# Minibinder design against a Planctomycetota STAS domain-containing protein

Target sequence: MANEFATLQLVQNGETTIVNFLDCENLDQINIAACREQITEIVQRNQTKTLSFEMSNVHLIPSGMLGLLASLRDIVSKIRILNPSDDVREVLEITKLNQIFDVRDEVVP

Starting binder: NSDERFLYDFKDFQVEFLRAPKDPDLRELYRYEFKKFERVFLKNGPDNPELQAIYASAKAVYDKIQ

This is the structural model for those sequences.
Amino acid sequence: MANEFATLQLVQNGETTIVNFLDCENLDQINIAACREQITEIVQRNQTKTLSFEMSNVHLIPSGMLGLLASLRDIVSKIRILNPSDDVREVLEITKLNQIFDVRDEVVP
Amino acid sequence: NSDERFLYDFKDFQVEFLRAPKDPDLRELYRYEFKKFERVFLKNGPDNPELQAIYASAKAVYDKIQ
């Protein structure tokens, strides 16, 4: 269903946009369709070129979220994954998504 | 049950994949995730008609991208 409360928090506006999943550690709880709608609105409003996901709180990322993230290359120039846990990093390596996402460790304001 | 949640959640991934089914990186992701789905399904889900339908649909997609 559409119209669920926001699943993402906007941390930084602009050409490089940073979002996080609030205090959600296990992303299999997230409505993927609602998340896509929210991301699309953020990208359109901000004219985002690089979309960064701050993931220091994230321990589990389901297949649907991986598919969503990879598909966002259609609407932004770069997808960046900030501070992924060891578990998320391993998933990105196994799926080879670390080859198409810009994976970084850096302090986020 | 985390295995059962994974099986039902595969429909969401299938939806996301079918938005761009010719993308070679998404095809590779789908192949990896479907193999995992198939293993979990055969272990946990063969008696459940709803999961059987998800599996049949997911396998049809998998077969088309070989």

All structures and binding effects described here were computed, and none was measured.

## Helix 2 and its neighbors

Mutant 1, Y32→F, scored about level with the template (the best binder so far, here the starting design), which was kept. On binder helix 2, Y32 had rested against target T95, and phenylalanine touched both T95 and I94. The tyrosine hydroxyl therefore seemed dispensable.

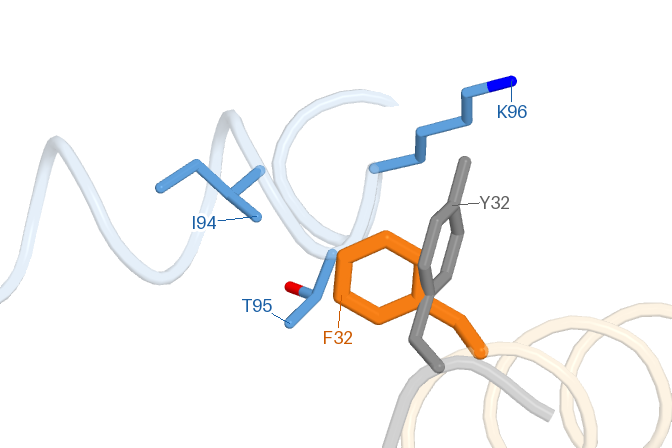
Y32→F beside target I94, T95 and K96, with the old side chain gray, the new one orange and target residues blue. These views use one predicted model apiece and draw its polar contacts as dashes; only those that persist from model to model count as bonds in the text.

Mutant 2 combined E16→H, D25→Y and L29→V, and predicted affinity decreased sharply. In the template, E16 on helix 1 formed a salt bridge with target R36, while on helix 2, D25 paired with target R73 and L29 lay against target L66, T95 and L97. The mutant could not be docked reliably. Losing both acids and shortening the leucine may each have contributed.

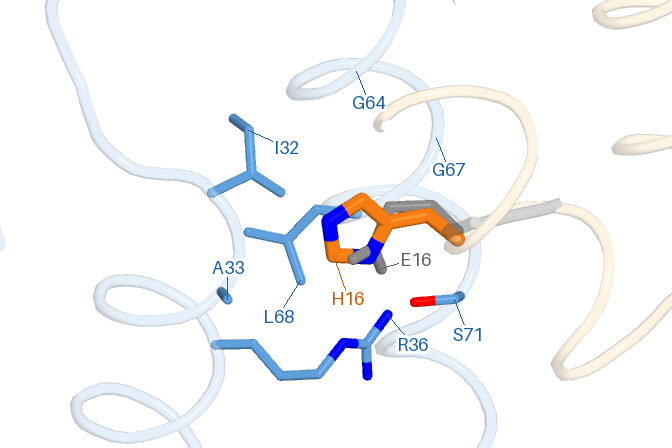
E16→H, overlaid on the template's pose, near target I32, R36, G67 and L68.

Mutant 3, with R19→D, L26→I and L29→Y, scored far below the template. Binder R19 had lain against the like-charged target R36, so an acid there was chemically plausible. However, L26, which touched target A70, became β-branched, and L29 became a bulky aromatic. With no dependable binding mode, these effects could not be separated.

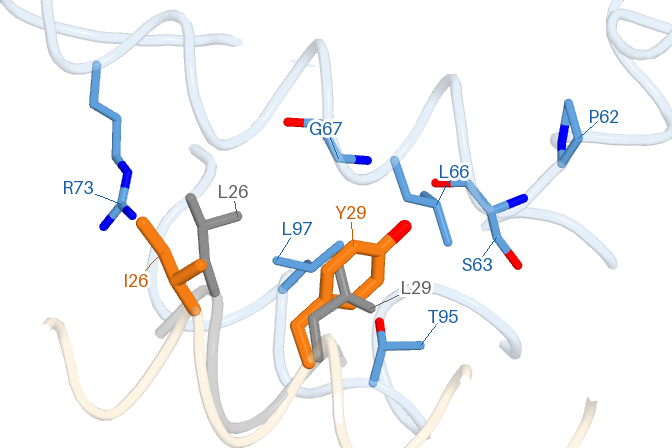
L29→Y and L26→I, overlaid on the template's pose, near target L66, R73, T95 and L97.

## Acidic and basic side chains across the interface

In mutant 4, R5→Q, E16→L and L29→M were together predicted to impair binding. The helix 1 replacements removed the charges that paired binder R5 with target D28 and binder E16 with target R36. Leucine might have suited E16's other neighbors, target I32, G67 and L68, and methionine kept position 29 nonpolar, but the placement of the binder was uncertain.

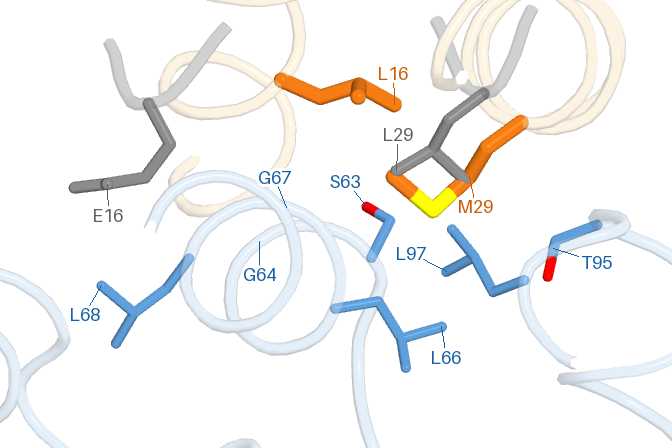
L29→M and E16→L with target L66, G67, L68, T95 and L97.

Mutant 5 carried E16→P alone and was expected to be a much weaker binder. No convincing complex emerged. Proline cannot form the salt bridge to target R36 and lacks the backbone NH that a helix needs, so the loss could have reflected either charge or helix geometry.

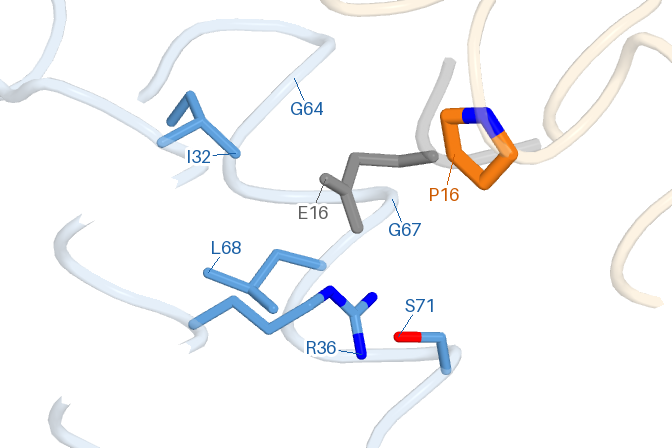
E16→P, overlaid on the template's pose, near target I32, R36, G67 and L68.

The replacements in mutant 6, F6→Y, D23→L and E33→K, were predicted to be highly damaging. Binder F6 had only grazed target S63, whereas E33 hydrogen-bonded to it, and D23, in the loop between helices 1 and 2, paired with target R73. The mutant had no reliable pose; the lost salt bridge and the reversed charge were both possible causes.

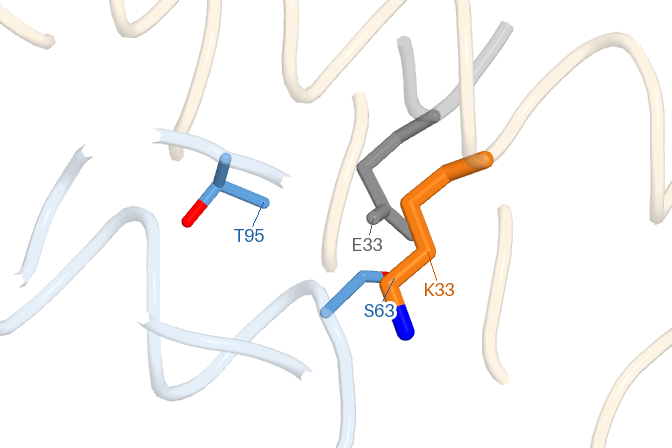
E33→K beside target S63 and T95.

## The surface around target S63 and R73

Mutant 7, E33→L, scored far above the template and replaced it. Leucine gave up the hydrogen bond to target S63 and only brushed that residue. Binder F13 also lost contact with target G64, and binder L29 with target L66, so the contacts did not explain the gain. Possibly a charged group was costly to bury beside this uncharged patch.

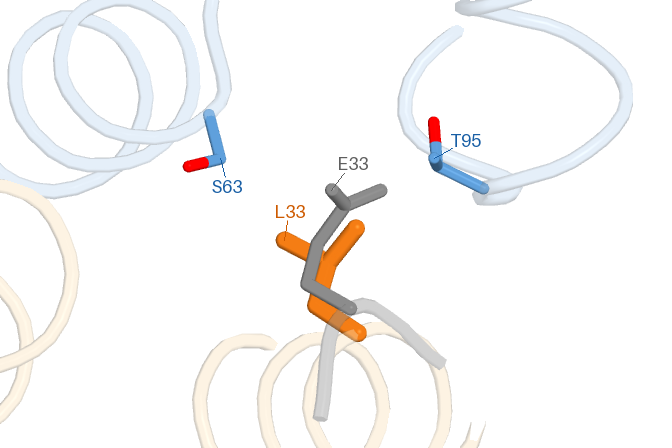
E33→L beside target S63 and T95.

Predicted affinity decreased steeply for mutant 8, which had F6→Y, D25→F and L33→K. Binder D25 had paired with target R73 and touched I100; phenylalanine offered a nonpolar surface but no negative charge. Lysine put a charge back beside target S63. Either could have mattered, but the modelled complex was too uncertain to tell.

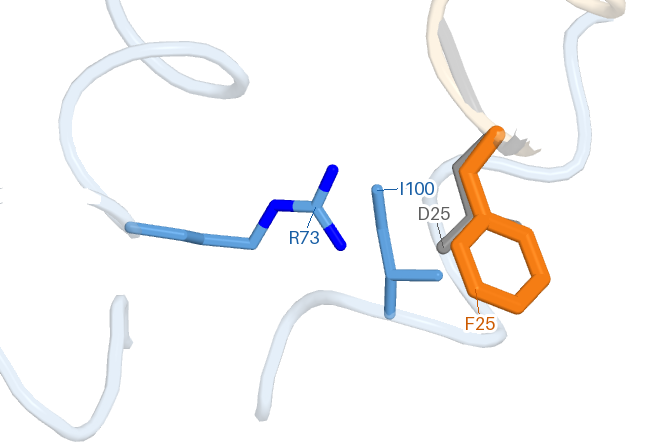
D25→F, overlaid on the template's pose, near target R73 and I100.

## The loop and the start of helix 2

Mutant 9 brought together A20→V, Y32→F and V61→G, was predicted to improve binding, and became the template. In the binder's loop, A20 had just reached target D74, while the larger valine settled against both S71 and D74. F32 kept the contacts with target I94 and T95 that Y32 made in this background, and position 61, on helix 3, had no lasting contact before or after. Valine's added surface was a plausible explanation, though it was not tested alone.

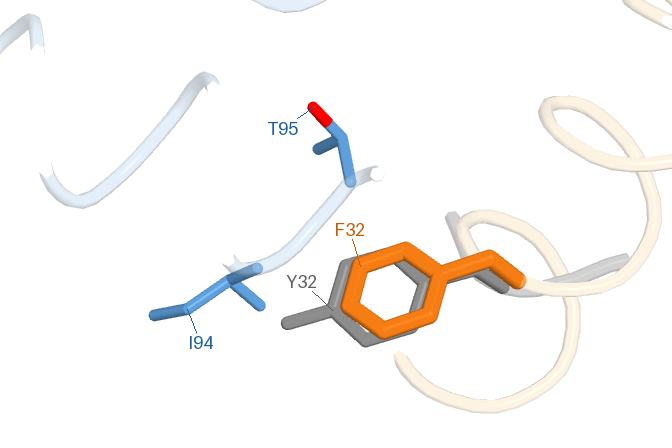
Y32→F beside target I94 and T95.

Mutant 10 (R19→L, D25→A and L26→F) was expected to bind far more weakly, and its position on the target was unresolved. Leucine removed the like-charge pairing with target R36. However, alanine could not retain the salt bridge to target R73, and phenylalanine may have been too large beside target A70.

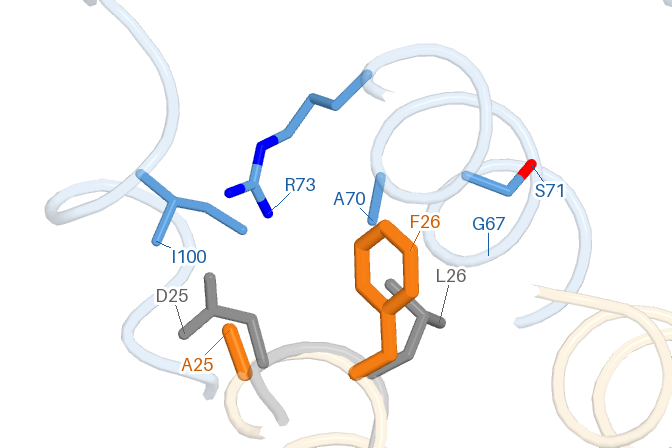
L26→F and D25→A, overlaid on the template's pose, near target A70, R73 and I100.

Mutant 11, with F13→M, R19→K and D25→E, scored far below the template. All charges were conserved, yet no trustworthy pose was found. The ring of binder F13 had lain over target S63 and G67, where the lack of a glycine side chain leaves room for a flat group. The result suggested that shape or reach mattered at one or more of these positions.

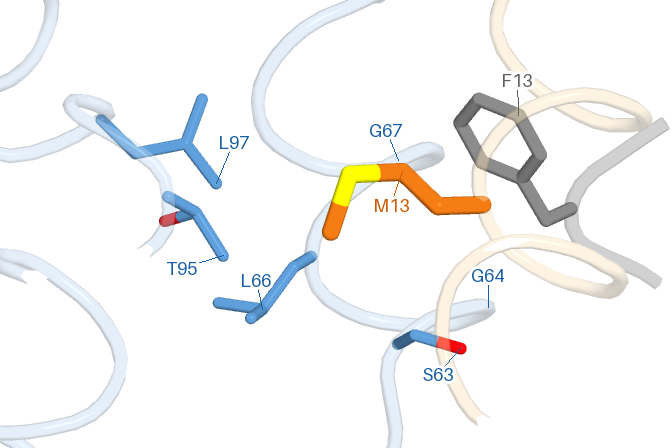
F13→M with target S63, G64, L66 and G67.

L26→Y, the sole replacement in mutant 12, was predicted to impair binding severely. Leucine had touched only target A70; tyrosine hydrogen-bonded to the A70 backbone and also reached R73, L97 and I100. Elsewhere, binder D9 gained contact with target P62 and hydrogen bonds to S63, while binder V20 lost target D74. The richer contacts did not account for the outcome, although the larger ring may have disturbed the binder's seating.

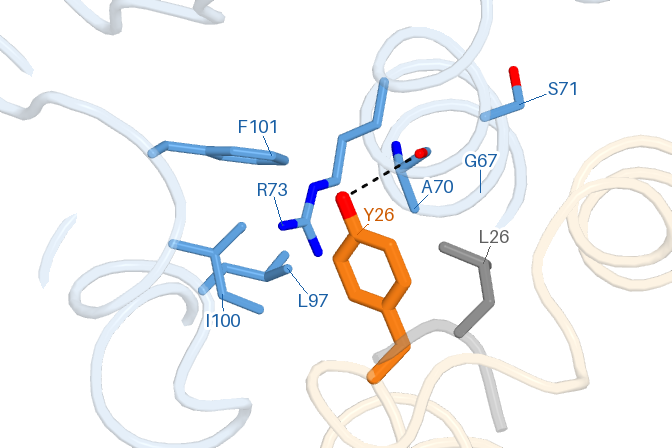
L26→Y among target A70, R73, L97 and I100.

## Helix 1 and the adjoining contacts

In mutant 13, L7→F, D9→S and K36→R were predicted to be advantageous, and all were carried into the template. Binder D9 had only skimmed target D28, P62 and G64. Serine hydrogen-bonded to the backbone of target S63 and G64, and its own backbone bonded to that of G64. Binder E16 gained closer packing with target R36 and a hydrogen bond to S71, and binder L33 settled against target S63.

Binder positions 7 and 36 made no persistent target contact before or after. A small neutral residue at position 9 may have allowed a closer approach and eased repulsion from target D28, but its effect was not isolated.

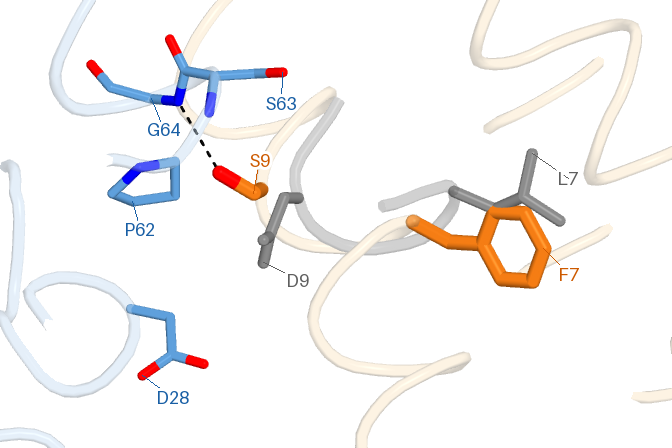
D9→S and L7→F with target D28, P62, S63 and G64.

Mutant 14 combined R5→Q, D12→N and E16→N, and its predicted affinity decreased greatly. These neutral amides could not keep the salt bridges to target D28 and R36, and the shorter N16 may have fallen short of target S71. Binder D12 had rested against target I32. The mutant could not be placed with confidence, leaving each replacement's share unknown.

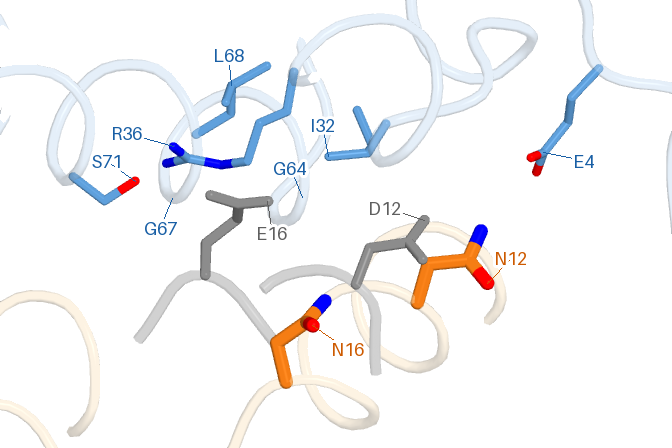
E16→N and D12→N, overlaid on the template's pose, near target I32, R36 and S71.

Mutant 15, D23→Y, was expected to be a far weaker binder and gave no dependable complex. This loop aspartate had shared target R73 with binder D25. The result suggested that D25 alone was not enough, although a large ring might also have distorted the loop.

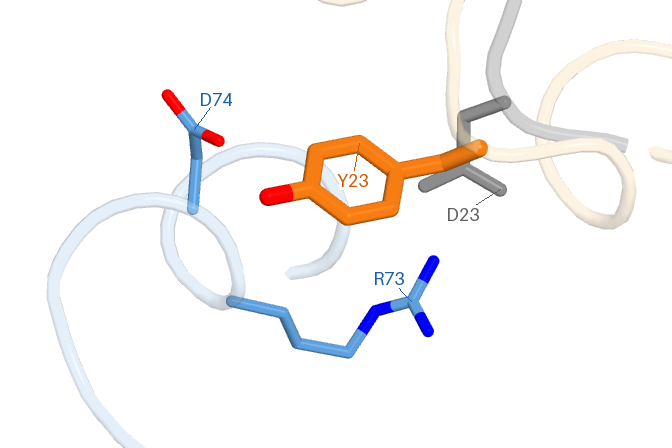
D23→Y, overlaid on the template's pose, near target R73 and D74.

Mutant 16, carrying R5→Y, S9→W and L29→I, scored below the template. The binder shifted, and Y5 made no lasting contact in place of the salt bridge to target D28. W9 lay against target S63 and T95, with a backbone hydrogen bond to S63 but none to G64. I29 met target K96 and I100 instead of L66, T95 and L97. Binder F13 gained target L66, L97 and a backbone hydrogen bond to S63, but binder D12 left target I32, and E16 lost its packing with target R36 and its bond to S71. Tryptophan's bulk may have driven the shift.

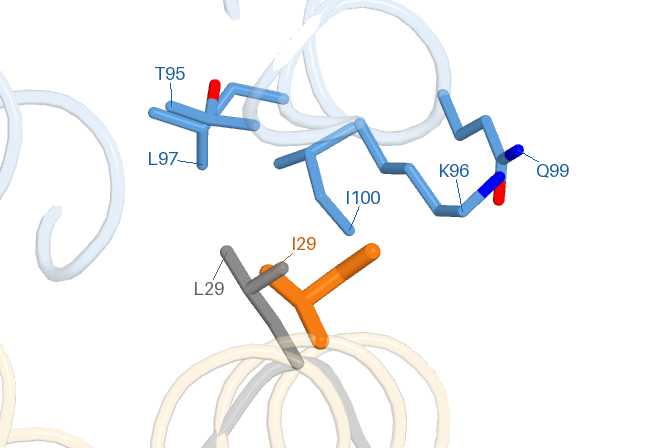
L29→I, with the template overlaid on the new pose, near target T95, K96, L97 and I100.

## What the target wants from a binder

The best design was mutant 13, which scored far above the start and had a confidently predicted interface. It carried L7→F, D9→S, A20→V, Y32→F, E33→L, K36→R and V61→G.

Final binder: NSDERFFYSFKDFQVEFLRVPKDPDLRELYRFLFKRFERVFLKNGPDNPELQAIYASAKAGYDKIQ

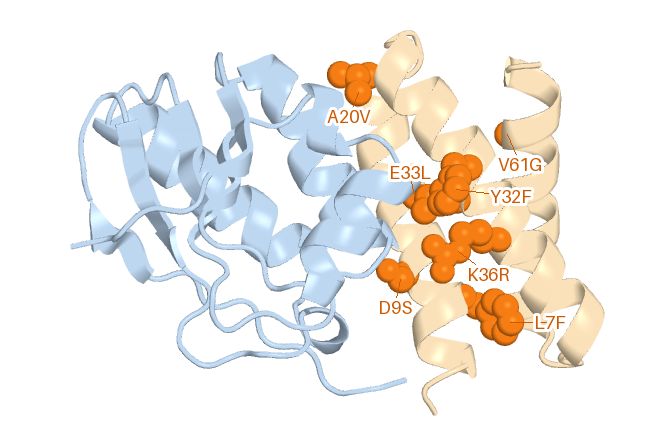
The final complex, with the target pale blue, the binder pale orange and side chains that differ from the start as orange spheres.

The predictions favored complementary charges around a largely uncharged center. Binder R5 paired with target D28, E16 with target R36, and both D23 and D25 with target R73. Every mutant that altered one of these scored lower, though only positions 16 and 23 were changed alone.

In the center, the favored binder placed F13 over target S63 and G67, L26 against A70, and L29 against L66, T95 and L97. Either aromatic tried at binder position 32 suited target I94 and T95. The clearest gain came from leucine instead of glutamate at binder position 33, beside target S63. A small polar S9 facing the target's S63–G64 backbone and a nonpolar V20 against its S71 and D74 had support only from combined replacements.

The predictions argued against proline at binder position 16 and tyrosine at 23 or 26. Less directly, they disfavored lysine at 33, tryptophan at 9 and replacing L29. Extra contacts alone did not ensure better predicted binding.